Shaping a nanobody against a DUF7662 domain

The starting design is a 122-residue nanobody (VHH) that sits across helices and neighbouring loops of its target, a DUF7662 domain-containing protein from Alphaproteobacteria. Every structure and every effect of a sequence change here is inferred from computation rather than measured.

Target, possibly one domain of the full protein: MSAPRYARLRAYLAGLEGDPATLTFETIEEIVGGELPEAARADEDWWSNEPGQIVRRQTEGWLDAGYIVADVDLERGVARFVED

Starting design: QVQLVESGGGSVQPGESLRLSCQASGRFYDPLINAWYRQAPGKQRELVARILIGDETNYGDSAWGRFTISRDNTRNTVYLQMTSLNVEDTAVYYCNGLFVNPVNPDSVRYYWGRGTQVTVSS

Here is the predicted structure of the unmutated complex.
């Protein structure tokens, strides 16, 4: 079972039916209903597509929707999601 | 918990315009996505238009350039302005939305309207 906050992101991305999405960190926070952790804003590895984390981990927010993070720009606060 | 009710459908002649409305009622939190889909007889349901959080819009191929989705959050209403209608636009049009669950705000749920018929015939 995924973490509740990232389930919102998963549903959002699934609703795009394969279209790419470029989301600011602020928009992602609106979607998930809370602030991103400091690691998301400071560490590109937080956005890694590597699975194997517990069900409440952020990758469930995009991998389970069939998306990957194609790139992230920490200075601009933007993540780009594409269909895997 | 959320009911979506479409209105504004009807019969028109080719080249005419229609505006569809979708009113959300019940107990709900902010929608994350609103969309219009349509289904013609014997065809699969297809995306017409989508409006995302932050008001970015996406359009299906059949709607490109002729239809406009918009949203008035103060009235909990989503619109589809259709212009230059033709016979191929005849379909049942469905409103769709991804809403935050009012009982459990950490979860989200899709809701569908029951549809409104649009008929374009000469």
């Amino acid at each position: 079972m995924s973490a509740p906050r990232y389930a919102r992101l998963r549903a959002y991305l699934a609703g795009l039916e394969g279209d790419p999405a470029t989301l600011t960190f602020e928009t992602i926070e609106e979607i998930v209903g809370g602030e991103l952790p400091e690691a998301a804003r400071a560490d590109e590895d937080w956005w890694s597509n590597e699975p194997g984390q517990i069900v409440r981990r952020q990758t469930e927010g995009w991998l389970d929707a069939g998306y990957i993070v194609a790139d992230v720009d920490l200075e601009r606060g933007v993540a780009r999601f594409v269909e895997d | 918990q959320v009911q979506l009710v479409e209105s504004g459908g009807g019969s028109v002649q080719p080249g005419e315009s229609l505006r569809l409305s979708c009113q959300a009622s019940g107990r709900f939190y902010d929608p994350l996505i609103n969309a219009w889909y349509r289904q013609a007889p014997g065809k699969q349901r297809e995306l017409v238009a989508r409006i995302l959080i932050g008001d970015e819009t996406n359009y299906g191929d059949s709607a490109w350039g002729r239809f406009t989705i918009s949203r008035d959050n103060t009235r909990n209403t989503v619109y589809l302005q259709m212009t230059s209608l033709n016979v191929e636009d005849t379909a049942v049009y469905y409103c769709n939305g991804l809403f935050v669950n009012p009982v459990n705000p950490d979860s989200v749920r899709y809701y569908w309207g029951r549809g409104t018929q649009v008929t374009v015939s000469s």

Numbering is sequential along each chain and follows no antibody scheme. In the binder's CDR2, R50 forms salt bridges with target E17 and D19, L52 rests on target L16, and I53 lies against target Y12, E30 and I31. CDR1 residue I33 covers target Y12 and G15, and framework Y37 hydrogen-bonds to target E17. CDR3 meets the target around P4, R8, A11 and G15.

1. Should we worry that R50K/L52Y/I53L might wreck binding? Yes, binding is predicted to worsen greatly. The starting residues supply the salt bridges to target E17 and D19 and the packing on target L16, Y12, E30 and I31, while the variant cannot be placed reliably. Lysine keeps the charge but lacks arginine's broad hydrogen-bonding group, which may matter, though any of these replacements could be responsible.

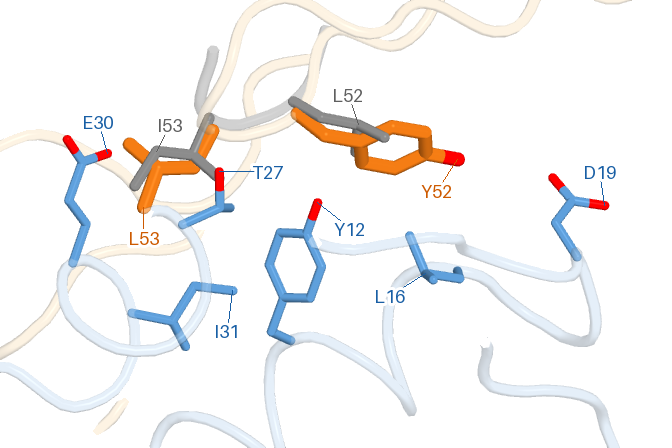
Binder replacements I53L and L52Y near target Y12, L16, E30 and I31, with old side chains gray, new ones orange and target residues blue. These views use one predicted model apiece and draw its polar contacts as dashes; the text goes by what most predictions agree on, which may be fewer bonds.

2. Is it true that L98F/V100I would impair recognition of the target? True, recognition is predicted to suffer. In the starting CDR3, L98 sits against target A11 and V100 against target R8. Both replacements stay hydrophobic but add bulk, so crowding is a plausible cause, although the variant's position is too uncertain to show it.

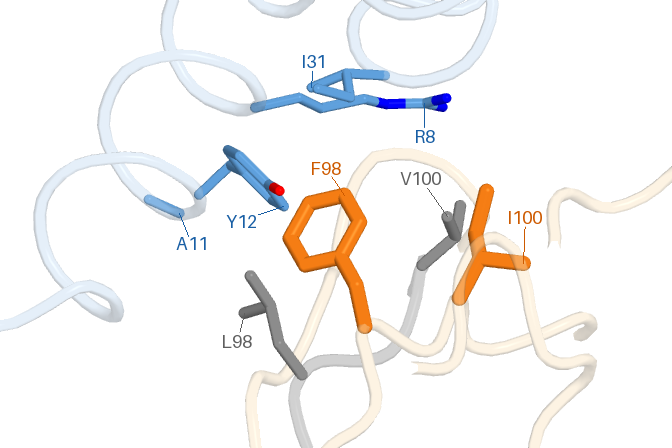
Binder replacements L98F and V100I beside target R8, A11, Y12 and I31.

3. Is this binder improved by L98Q/D106T/Y110Q? It appears not; predicted binding falls sharply. Beforehand, binder L98 touches target A11, binder D106 touches target P4, and binder Y110 hydrogen-bonds to the target backbone at A11 and G15. No dependable arrangement emerges afterwards. Polar glutamine at 98 may be a poor partner for alanine's methyl group.

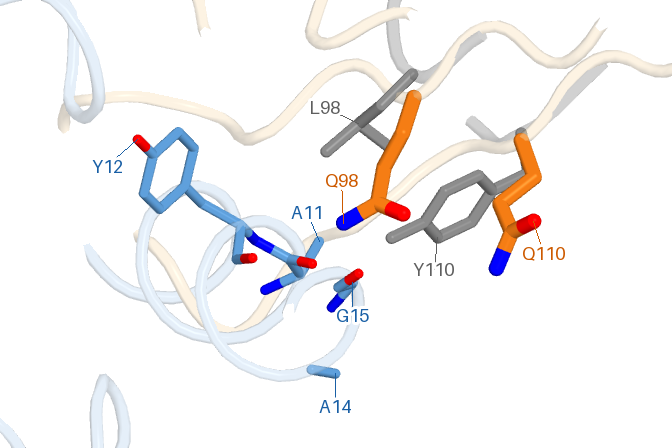
Binder Y110Q and L98Q, laid onto the earlier design's pose, with target A11, Y12, A14 and G15.

4. What verdict describes the predicted binding consequence of I53P/V108L? Decline, and a steep one. Binder I53 fits against target Y12, E30 and I31, and binder V108 against target R8, but the variant has no trustworthy fit. Proline offers less hydrophobic reach and could distort CDR2, while leucine could crowd CDR3.

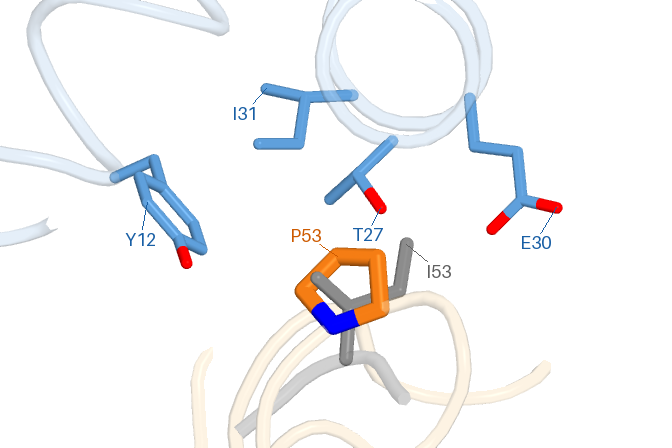
Binder I53P with target Y12, T27, E30 and I31.

5. Does L32V/Y110P make the binder stick better to the target? No, it makes modelled binding much worse. CDR1 residue L32 only grazes target Y12 and I31, and valine is shorter still. Proline at binder position 110 cannot make tyrosine's hydrogen bonds and may bend CDR3. These remain guesses without a reliable complex, and the starting design is still the best design so far.

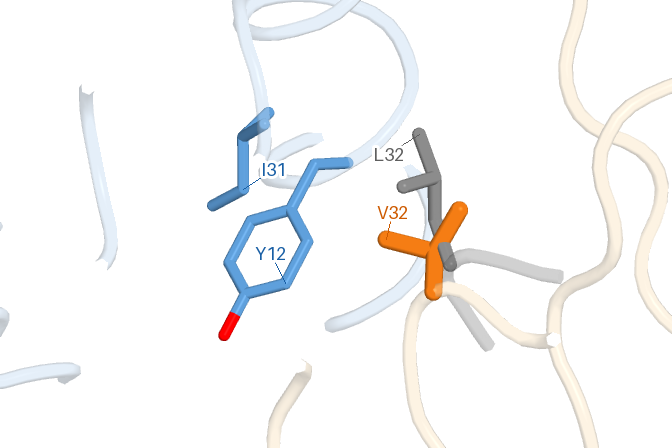
Binder L32V next to target Y12 and I31.

6. What is the net effect of N58H/P105L? A net gain in predicted binding. In CDR2, N58 barely reaches target D19, whereas the histidine ring lies against it. In CDR3, L105 keeps the backbone hydrogen bond to target R8 and adds another to target R5, perhaps because removing proline frees the backbone and supplies an amide hydrogen. Binder L98's packing and Y110's hydrogen bond at target A11 are lost. Either replacement could drive the gain, and both are carried forward.

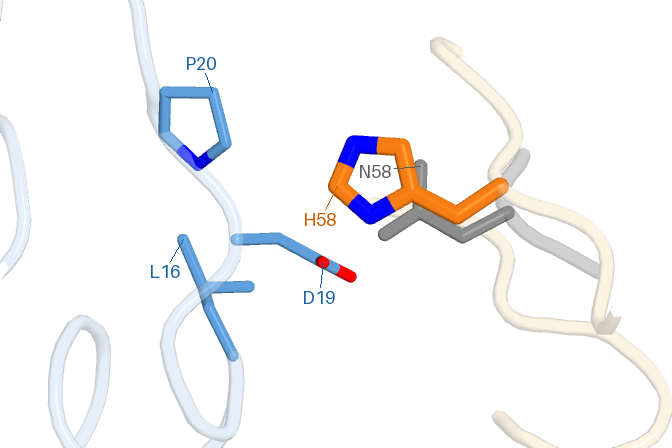
Binder N58H with target L16, D19 and P20.

7. Is there reason to fear that H58N/L98Y/V108Q spoils binding? Yes, a large drop is predicted against the best design so far. The variant gives up the histidine that meets target D19, puts a large ring where binder L98 skims target A11 and Y12, and makes the binder's contact with target R8 at position 108 polar. Its placement is unresolved, so the cause is too.

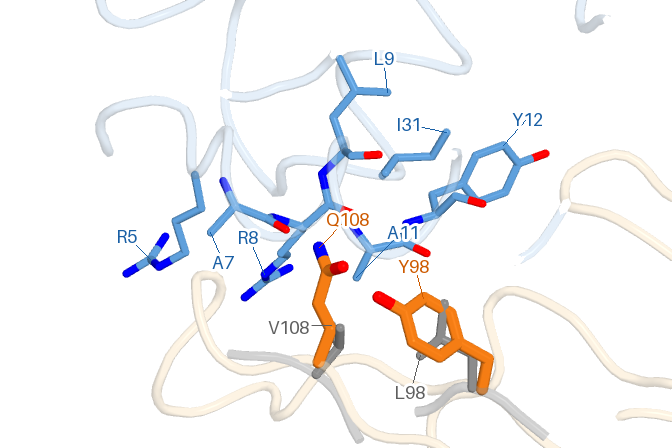
Binder V108Q and L98Y, laid onto the earlier design's pose, near target R5, R8, A11 and Y12.

8. R50K/L98F/Y110H would impair recognition: true or not? True, predicted recognition is severely impaired. Binder L98 and Y110 now touch the target only lightly, while binder R50 still pairs with target E17 and D19. The variant yields no credible complex. Losing arginine is a natural suspect, but R50K and L98F have each appeared in an earlier losing variant.

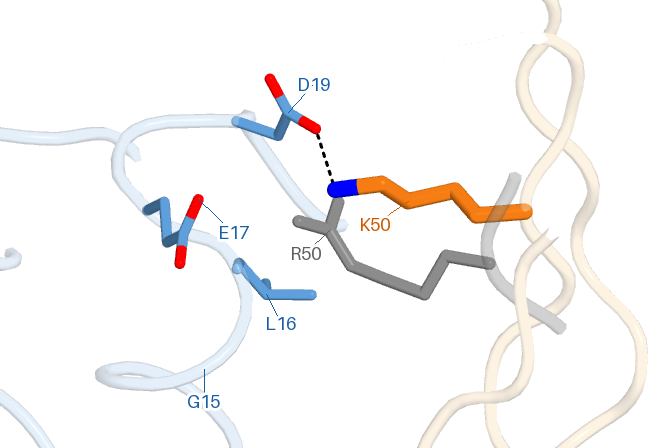
Binder R50K with target G15, L16, E17 and D19.

9. Does E56K/V108F improve this binder? Apparently not; computed binding is far weaker. Binder E56, in CDR2, just brushes target T22, and binder V108 leans on target R8. The new contacts cannot be read with confidence. Phenylalanine may be too large for valine's place against the helix, though the charge reversal could also contribute.

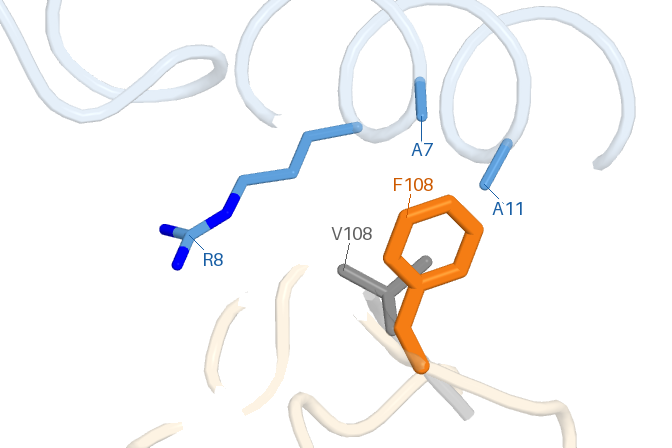
Binder V108F beside target A7, R8 and A11.

10. What does G54D/R109D/Y110E bring to predicted binding? Improvement, and a large one. Binder G54 has no lasting contact, while D54 lightly touches target T22, L23 and T27. Neither D109 nor E110 holds the target steadily, but binder L105 now rests on target R5 and binder V108 on target A11. The added negative charge may suit the target's R5 and R8, although no new salt bridge from these replacements shows it. Tyrosine at 110 is evidently dispensable here, and all three replacements are kept.

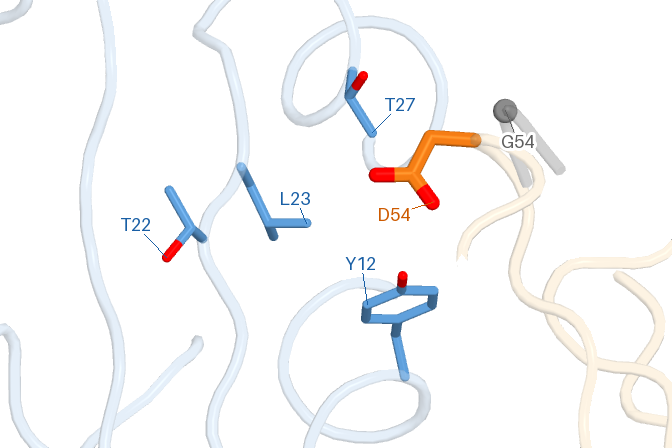
Binder G54D with target Y12, T22, L23 and T27.

11. Would L32W/H58Y help the binder stick? No, predicted binding becomes much poorer. In the best design so far, H58 lies against target D19 and hydrogen-bonds to it, and L32 skims target R8, Y12 and I31. The variant settles into no convincing position, possibly because one or both of the larger rings cannot be accommodated.

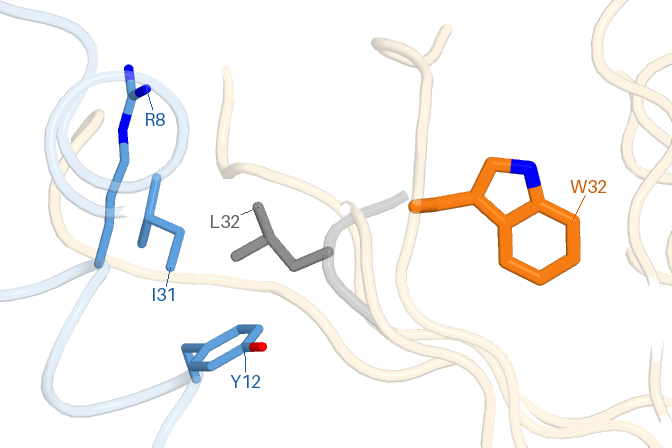
Binder L32W, laid onto the earlier design's pose, with target R8, Y12 and I31.

12. On balance, what does L32Y/H58N do? It brings a large net loss in predicted binding. Unlike leucine, binder Y32 presses on target R8 and I31 and hydrogen-bonds to the latter's backbone. However, the binder shifts, its N58 has no hold on target D19, and its L105 stops packing against target R5. New local contacts may come at the expense of the overall fit.

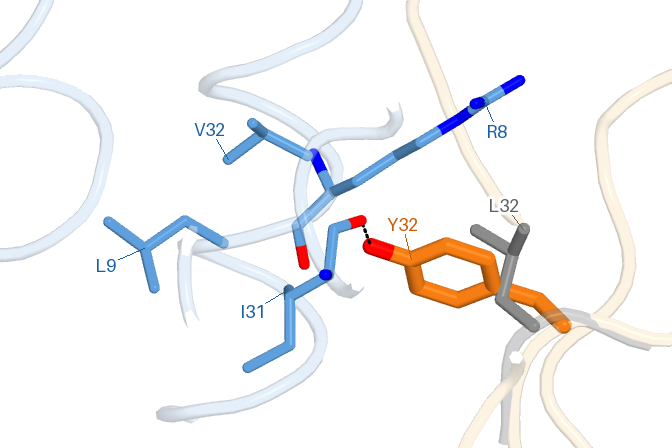
Binder L32Y, with the old binder laid onto the new pose, near target R8, L9, I31 and V32.

13. Should we be concerned about E56T/P102A/V103D? Yes, binding is expected to worsen. None of these binder positions, 56 in CDR2 or 102 and 103 in CDR3, makes a steady target contact before or after. The contacts do not explain this result.

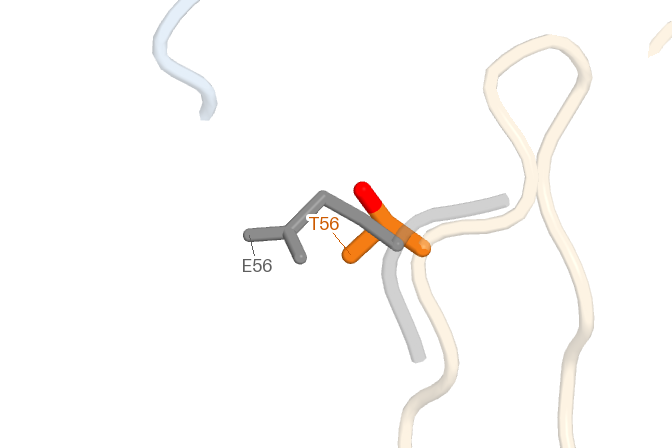
Binder E56T, with no target residue close enough to be drawn.

14. Is it fair to say that R50Y/I53H would impair recognition? Yes, modelled recognition deteriorates greatly, and no reliable complex emerges. Tyrosine cannot reproduce binder R50's salt bridges to target E17 and D19. Histidine is flatter and more polar than binder I53, so it may fit poorly against target Y12, E30 and I31.

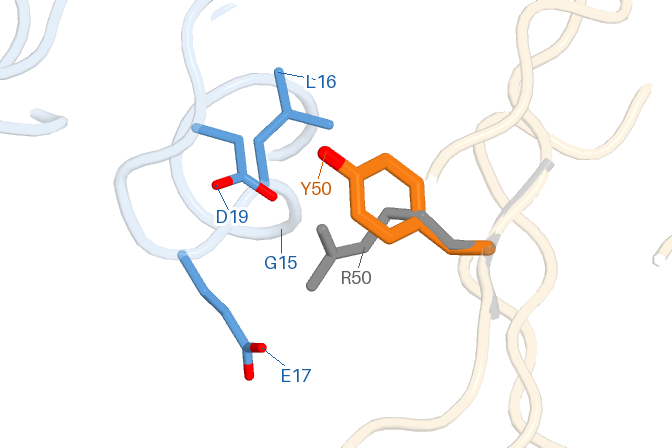
Binder R50Y, laid onto the earlier design's pose, with target G15, L16, E17 and D19.

15. Is the binder improved by P31I/P102A? It appears so; predicted binding strengthens. Neither binder position 31, in CDR1, nor 102 touches the target steadily before or after. Elsewhere, binder L32 and L52 settle onto target Y12, while binder H58 lets go of target D19. Removing the prolines may let the loops adjust, but neither replacement is tested alone. Both join the best design so far.

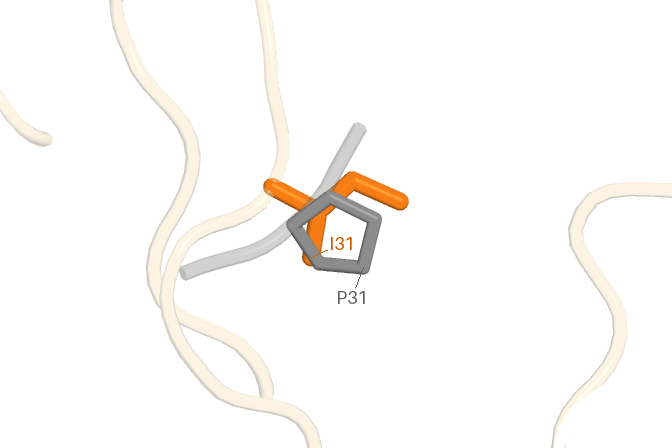
Binder P31I, with no target residue near enough to be drawn.

16. Which word sums up predicted binding after R50W/D54E? Decline, by a wide margin. Binder R50 bridges to target E17 and D19, lies along target L16, and hydrogen-bonds to the target backbone at G15 and L16. Binder D54 now rests on target T27. The variant's placement is uncertain, but bulky, neutral tryptophan seems unlikely to sustain arginine's network, and the longer glutamate may also fit badly.

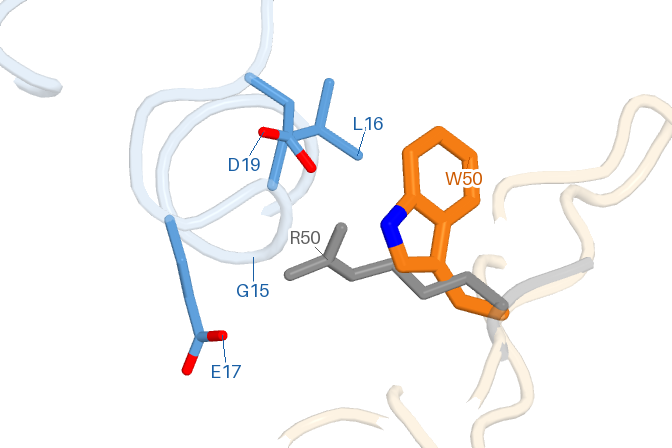
Binder R50W, laid onto the earlier design's pose, with target G15, L16, E17 and D19.

17. Does I33Q/L105A give a better hold on the target? No, the computed hold is far worse. Binder Q33 still covers target Y12 and G15 and adds a hydrogen bond to the Y12 backbone, and binder A105 keeps the contacts with target R5 and R8. Binder H58 regains its hydrogen bond to target D19, but binder I53 comes off target Y12. The added bonds may not repay the cost of burying a polar group and shrinking the hydrophobic surface.

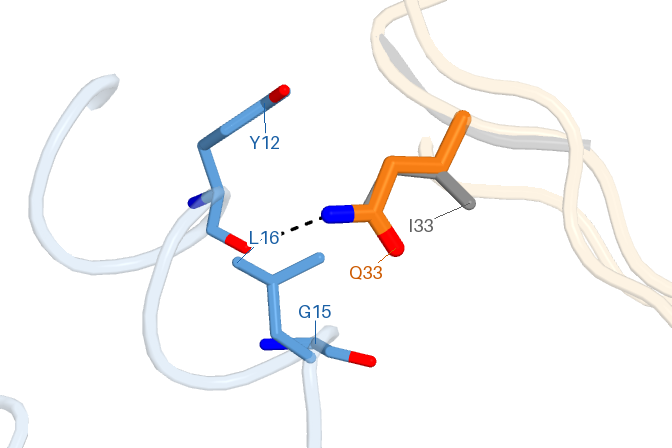
Binder I33Q with target Y12, G15 and L16.

18. What is the overall effect of Y29H/L52R/L105F? A net loss in predicted binding. The replaced binder residues keep their partners: 29 in CDR1 grazes target R8, 52 lies on target Y12 and L16, and 105 meets target R5 and R8. Binder I33 gains target L16 and binder H58 regains target D19, yet binder I53 again leaves target Y12. A charge at 52 may unsettle this hydrophobic patch.

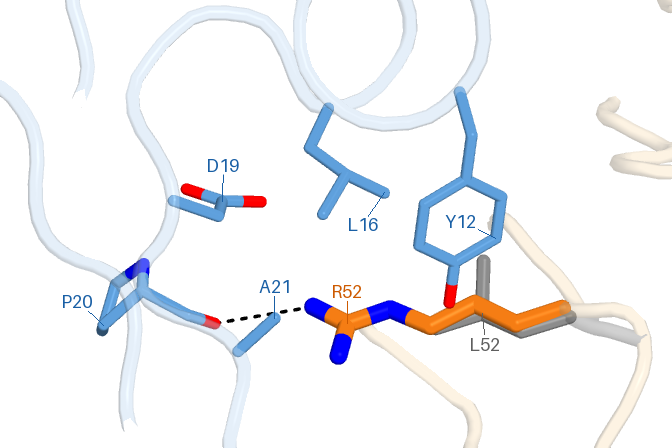
Binder L52R with target Y12, L16, D19, P20 and A21.

19. Should we worry that Y29K/L32Q/D106S might harm binding? Yes, a large loss is predicted. Binder Q32 stays on target Y12 and adds a hydrogen bond to the backbone of target R8, while binder position 29 loses its faint touch there. Binder D106 has a salt bridge with target R5, whereas S106 only brushes target P4, A7 and R8. Binder L105 also stops packing against R5, so releasing that arginine is a plausible cause.

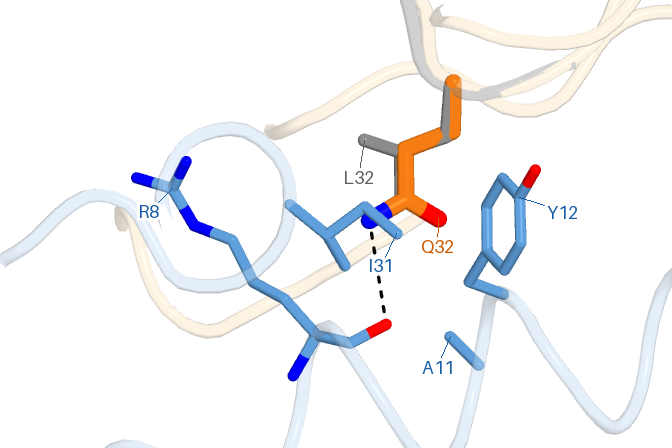
Binder L32Q with target R8, A11, Y12 and I31.

The best design overall is variant 15, which carries P31I/G54D/N58H/P102A/P105L/R109D/Y110E relative to the start. Its predicted binding is far better, and its interface is modelled with confidence.

Final design: QVQLVESGGGSVQPGESLRLSCQASGRFYDILINAWYRQAPGKQRELVARILIDDETHYGDSAWGRFTISRDNTRNTVYLQMTSLNVEDTAVYYCNGLFVNAVNLDSVDEYWGRGTQVTVSS

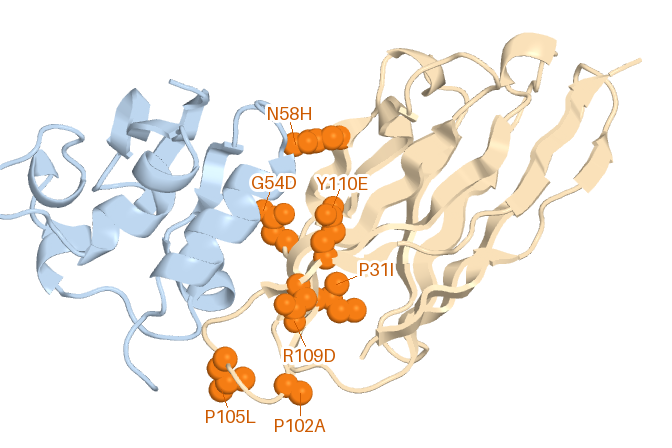
The whole final complex, with the target pale blue, the binder pale orange and side chains that differ from the start as orange spheres.

What does this target want from a binder? Since replacements always come in groups, the preferences at single positions are inferences. At the centre, the predictions favor medium-sized aliphatic side chains around target Y12, G15, L16 and I31, supplied by binder L32, I33, L52 and I53. At the acidic loop they favor binder R50, paired with target E17 and D19 and supported by binder Y37. The short binder D54 rests nearby on target T27.

Around target R5, R8 and A11, the predictions favor compact valines at binder positions 100 and 108, leucine at 105, and aspartate at 106 for the salt bridge to R5. They also favor the acidic combination at binder positions 54, 109 and 110, and the joint removal of prolines at 31 and 102, although most of these lie outside steady contact.

The predictions weigh against replacing binder R50, even with lysine, and against putting aromatic or polar side chains at binder positions 32, 52, 53, 98 and 108, or a polar one at 33. They favor keeping the packing around target Y12 and the hold on target R5 over adding hydrogen bonds at their expense.